User: The target is a leucine-rich repeat protein from Rubripirellula lacrimiformis: MNKSQRLRYLASAIEGSGAKANDAYGIDAHESQLADRHVVALAGWADLQFLIANFSRITNFSLPLICEFGRLTDLAIGGTRITDSAIRSAKFPDSITHLSLSDIPLTESSVENIR

The starting antibody Fv is: VH: QVQLKQSDAELVKPGASVKISCKASGYTFTGYFMHWVKQKPEQGLDWIGYIDPADGTIKYNEKFKDKVTLTADKSSSTASMHLNSLTSEDSAVYFCKRTSGAYAYWGQGTTLTVSS VL: DILMTQSHKFMSTSVGDRVSITCKASQDVSNLLAWYQQKPGRSPKVLIYSASRRHTGVPDRFTGSGSGTDFTLTISNVQSEDLTDYFCQQYNSLPYTFGVGTKLELK

Where does it sit?

Model: It covers target strand residues including D28, F50, I52 and D74, and loop residues including H30, E31 and F55. The structures and binding effects here, however plausible, are computed rather than measured. Numbering runs sequentially along each chain. Binder residues are marked heavy or light; all others are the target's.

User: Could heavy G to I at position 101, with light S to F at 50 and L to I at 94, cost the binder some grip?

Model: Yes, the predicted grip loosens greatly. In CDR-H3, heavy I101 rests against H30 but loses glycine's backbone hydrogen bond to it. Light F50 shifts from target F50 to I52 and D74, while light I94 keeps F55. The lost bond may matter, though no mutation is isolated.

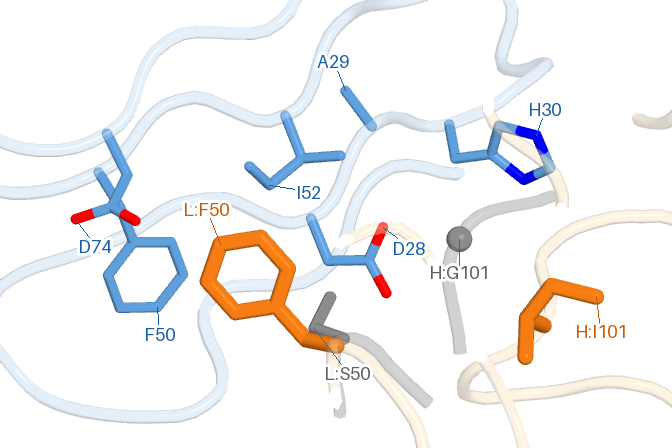
Light S to F at 50 and heavy G to I at 101 near H30, I52 and D74, with old side chains gray, new ones orange and the target blue. In every panel, a dashed line is a polar contact in that particular model; some don't hold up in repeat predictions, and the text doesn't count them.

User: With heavy S to T at position 100, plus light S to K at 30 and R to K at 53, does the design retain less affinity?

Model: Yes, it is predicted to retain less. Heavy T100 loses serine's bond to the G18 backbone, and heavy G101 its bond to H30. Light K30 reaches target S100 and light K53 preserves the D23 salt bridge, so suspicion falls on CDR-H3.

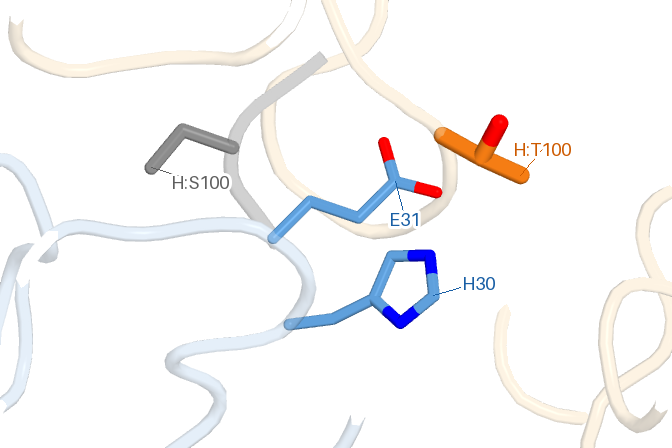
Heavy S to T at 100 near H30 and E31, with the old binder overlaid on the new pose.

User: Is weaker binding predicted for heavy T to S at position 99, S to N at 100 and A to D at 102?

Model: No, better binding is predicted, and this design replaces the start as the incumbent. The pose shifts: heavy N100 trades G18 and S32 for hydrogen bonds to H30 and E31, and heavy D102 bonds to N22, as alanine's methyl cannot. Heavy 99 stays peripheral. Credit belongs to the set.

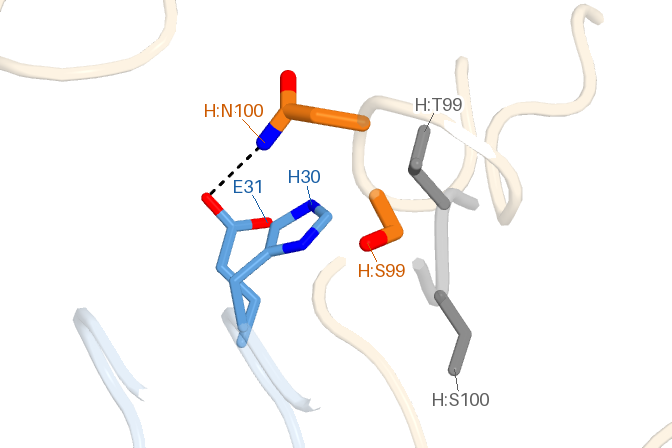
Heavy S to N at 100 and T to S at 99 near H30 and E31, with the old binder overlaid.

User: Could heavy Y to L at position 32 loosen the grip?

Model: No, the modelled grip tightens, and leucine is kept. This CDR-H1 residue gives up backbone bonds at G18 and A19 to lie against S32. Heavy F33 and heavy S99 gain hydrogen bonds to E31, suggesting that the smaller side chain lets them settle.

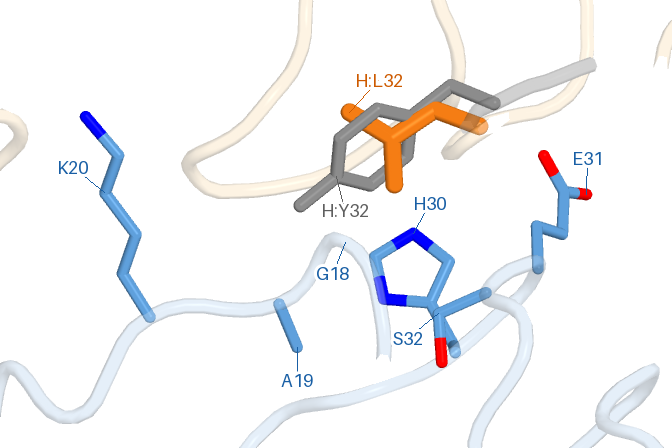
Heavy Y to L at 32 near G18, A19 and S32.

User: Is less affinity retained with heavy D to Y at position 52 and D to E at 102, plus light Y to M at 49?

Model: Yes, far less is predicted. Heavy Y52 forfeits the R57 salt bridge, heavy E102 brings negative charge close to D28, and light M49 loses a marginal contact. Both electrostatic changes plausibly hurt.

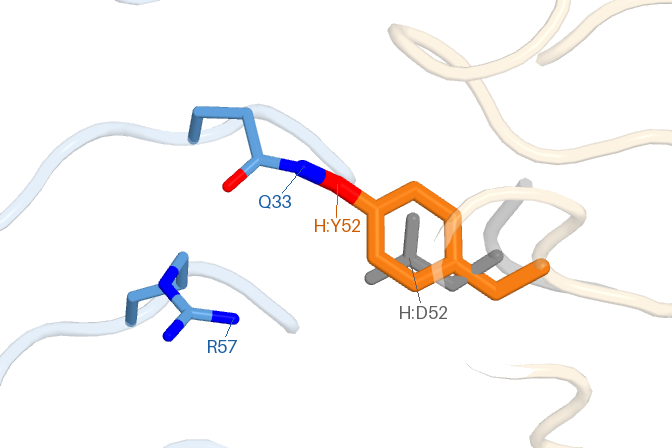
Heavy D to Y at 52 near Q33 and R57.

User: Would one expect heavy F to W at position 33 with light R to H at 53 to bind less well?

Model: Yes, much weaker binding is expected. Heavy W33 keeps phenylalanine's contacts with E31 and F55. Light H53 still meets F50, but this shorter, mostly neutral residue loses the D23 salt bridge, a possible cause.

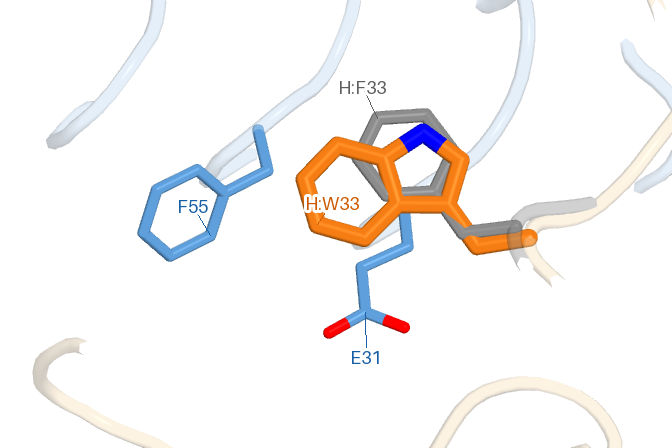
Heavy F to W at 33 near E31 and F55.

User: Could heavy G to N at position 31 cost some grip?

Model: Yes, the computed grip loosens sharply. Glycine only skims the target, whereas asparagine presses on G18. Despite new bonds elsewhere, the backbone bonds from heavy F33 to E31 and heavy N100 to H30 disappear. CDR-H1 may need glycine's smallness or flexibility.

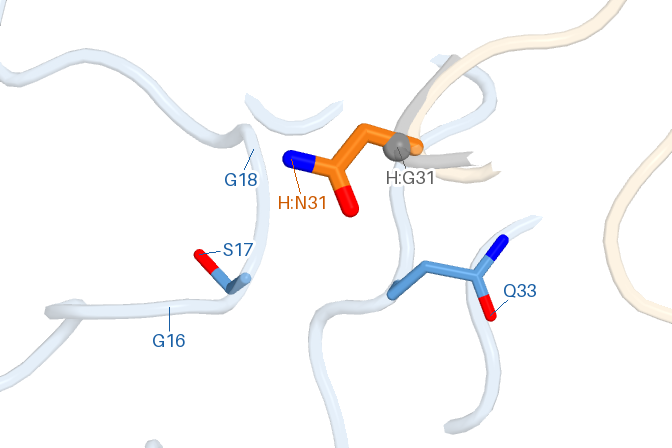
Heavy G to N at 31 near S17, G18 and Q33.

User: Does heavy Y to N at position 103 with light N to R at 31 retain less affinity than the incumbent?

Model: No, it is predicted to hold more, and both mutations carry forward. In CDR-L1, light R31 turns a hydrogen bond with D74 into a salt bridge and leans on H98. Heavy N103 sheds the ring's packing against D28 and H30 but still bonds to the K20 and D28 backbones.

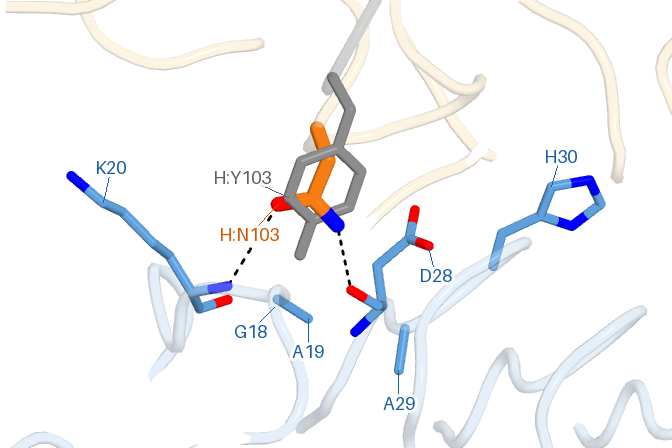
Heavy Y to N at 103 near A19, K20 and D28.

User: Would weaker binding be expected from light L to Y at position 32?

Model: Yes, weaker binding is predicted. The ring leaves leucine's partner I52 for A76 and S100, while light S67 loses H98 and light N92 its bond to S100. The extra bulk probably unsettles nearby contacts.

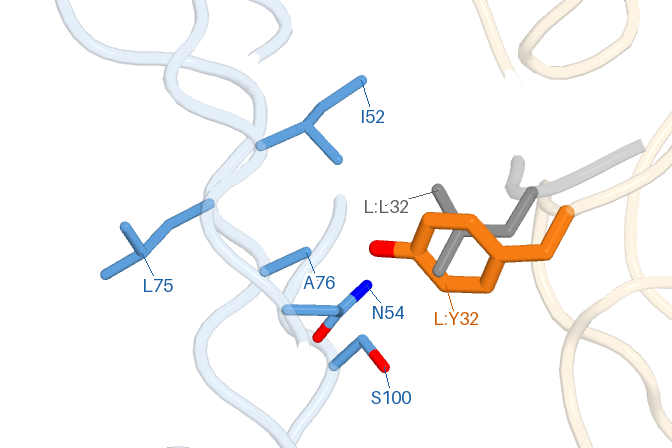
Light L to Y at 32 near I52, A76 and S100.

User: Could heavy N to D at position 103 weaken the grip?

Model: Yes, the predicted grip loosens. Aspartate loses the bonds to the K20 and D28 backbones, probably because it lacks the hydrogen bond donor that asparagine and tyrosine share.

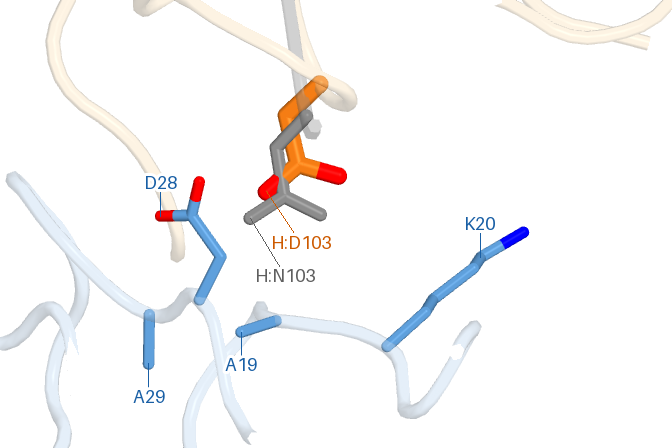
Heavy N to D at 103 near K20 and D28.

User: Does heavy D to A at position 102 with light R to N at 31 retain less affinity?

Model: Yes, it retains less in the predictions. These reversions remove heavy 102's bond to N22, along with light 31's salt bridge to D74 and contact with H98. At least one of the charged residues appears useful.

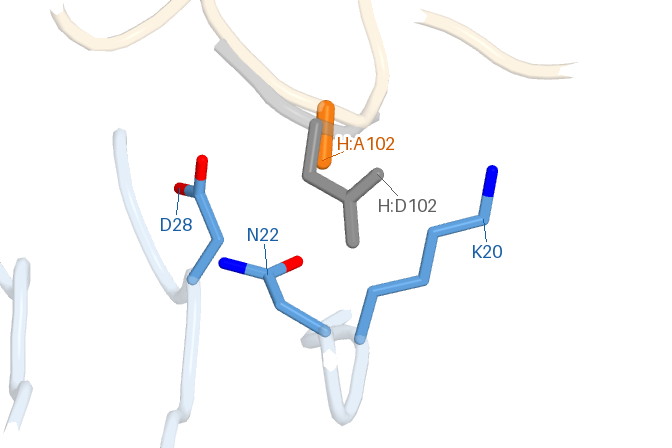
Heavy D to A at 102 near N22 and D28.

User: Would one expect poorer binding from heavy F to Y at position 33 and S to N at 99, plus light S to G at 30?

Model: Yes, poorer binding is expected. Heavy Y33 adds a bond to the F55 backbone, heavy N99 keeps H30, and light G30 loses only glancing contacts. Some packing on E31 and H98 disappears elsewhere, but the contacts offer no clear explanation.

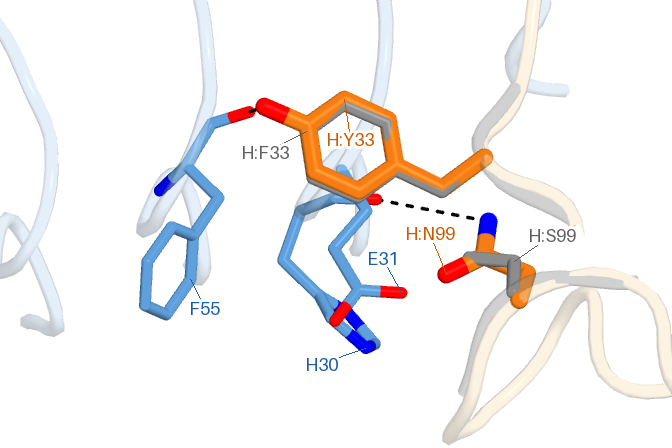
Heavy F to Y at 33 and S to N at 99 near H30, E31 and F55.

User: Could heavy L to R at position 32 cost some grip?

Model: Yes, the modelled grip loosens greatly. Arginine leaves S32 and bonds to the G18 backbone, while heavy F33 loses its backbone bond to E31. Tyrosine's similar pattern suggests that larger residues pull the loop out of register.

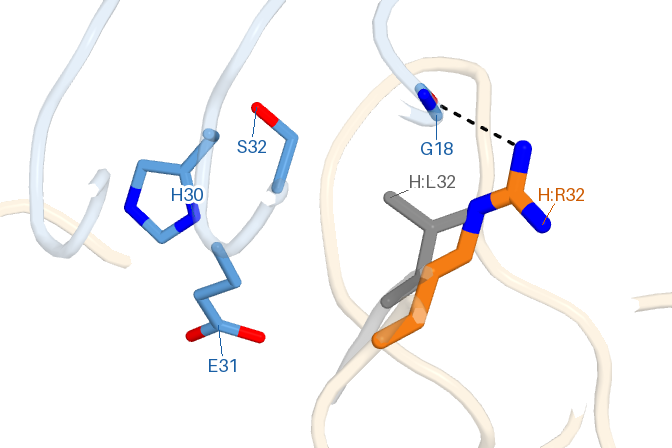
Heavy L to R at 32 near G18, E31 and S32.

User: Is less affinity retained with heavy F to L at position 33, plus light R to Y at 53 and L to F at 94?

Model: Yes, far less is predicted. Heavy L33 no longer reaches F55, though light F94 maintains contact there. Light Y53 loses the D23 salt bridge and only grazes F50. Either loss could contribute.

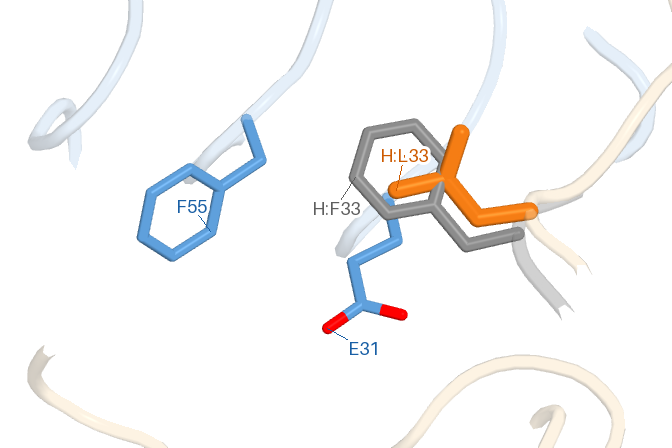
Heavy F to L at 33 near E31 and F55.

User: Is weaker binding expected from heavy N to G at position 100, plus light L to F at 32 and R to W at 53?

Model: Yes, much weaker binding is predicted. Both aromatics touch more of the target, but light W53 cannot form the D23 salt bridge and heavy G100 loses the E31 hydrogen bond. Broader packing apparently fails to replace polar pairing.

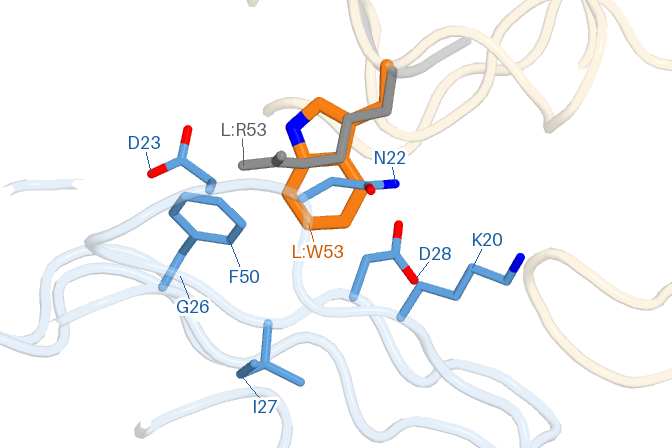
Light R to W at 53 near D23, D28 and F50, with the old binder overlaid.

User: Could heavy L to Y at position 32 and N to S at 100, with light L to F at 32, loosen the grip?

Model: Yes, the computed grip slackens. Heavy S100 still bonds to E31, and light F32 keeps I52 while adding A76. Heavy Y32, however, loses S32, and heavy F33's backbone bond to E31 vanishes, consistent with a preference for leucine at heavy 32.

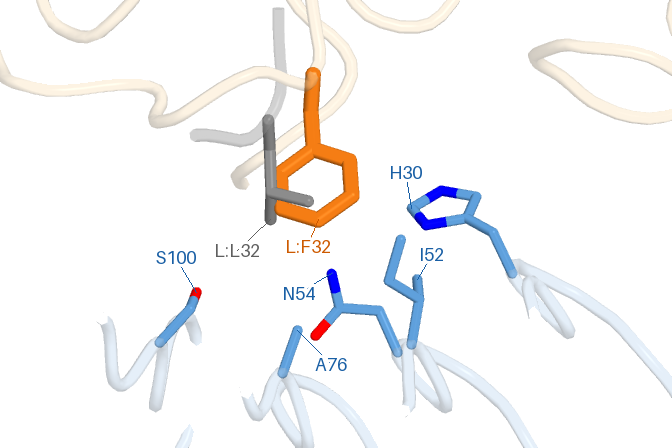
Light L to F at 32 near I52 and A76.

User: Does light S to D at position 50 with light S to A at 93 retain less affinity?

Model: Yes, it is predicted to retain less. Light D50 replaces a faint contact with a negative charge beside D28, so repulsion is a likely cause. Light 93 only brushes S102 either way.

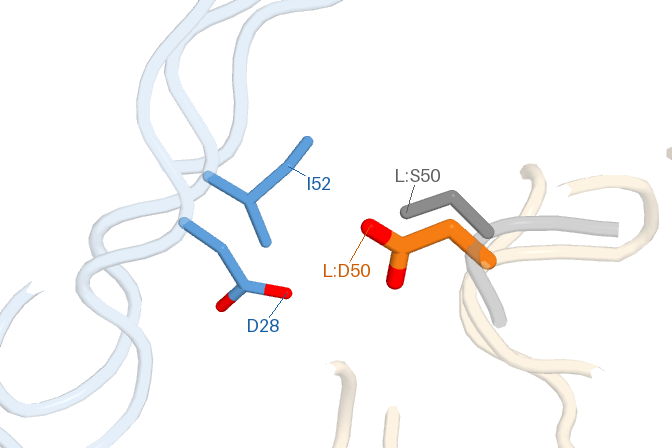
Light S to D at 50 near D28 and I52.

User: Would weaker binding be predicted for heavy T to Y at position 30 and F to M at 33, plus light N to S at 92?

Model: Yes, far weaker binding is expected. Heavy Y30 remains marginal and heavy M33 keeps both partners. In CDR-L3, the shorter light S92 loses side-chain bonds to S100 and S102, and light Y96 its bond to H30, which may explain the drop.

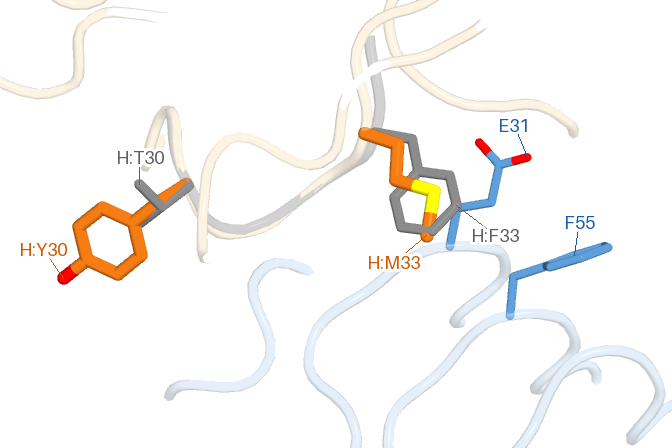
Heavy F to M at 33 and T to Y at 30, with target E31 and F55.

User: Which design comes out best?

Model: The incumbent carries heavy L32, S99, N100, D102 and N103, plus light R31, and is predicted to bind far better than the start: VH: QVQLKQSDAELVKPGASVKISCKASGYTFTGLFMHWVKQKPEQGLDWIGYIDPADGTIKYNEKFKDKVTLTADKSSSTASMHLNSLTSEDSAVYFCKRSNGDNAYWGQGTTLTVSS VL: DILMTQSHKFMSTSVGDRVSITCKASQDVSRLLAWYQQKPGRSPKVLIYSASRRHTGVPDRFTGSGSGTDFTLTISNVQSEDLTDYFCQQYNSLPYTFGVGTKLELK

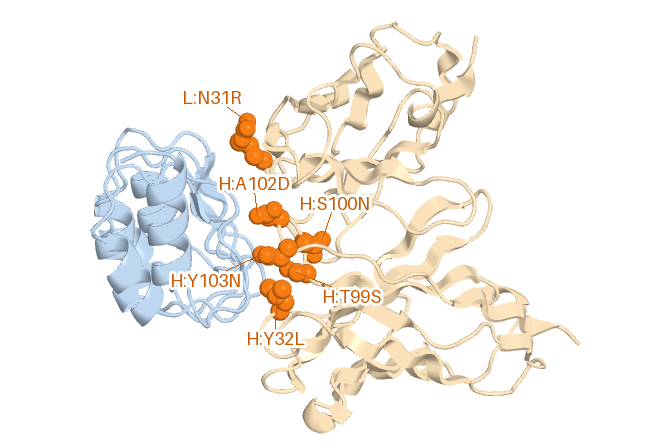
The final complex, with the target pale blue, the binder pale orange and mutated side chains as orange spheres.

User: What does this target want from a binder?

Model: The predictions favor complementary charges: arginines at light 31 and 53 for D74 and D23, and aspartate at heavy 52 for R57. They favor compact hydrogen bonding residues at heavy 99, 100 and 102 for H30, E31 and N22, a donor at heavy 103, and asparagine at light 92. For packing, they prefer leucine at position 32 of both chains and heavy F33 against F55. Several preferences rest on combined mutations.

They disfavor replacing heavy G31 with asparagine, enlarging either position 32, removing the positive charge at light 53, and crowding D28 with further acids.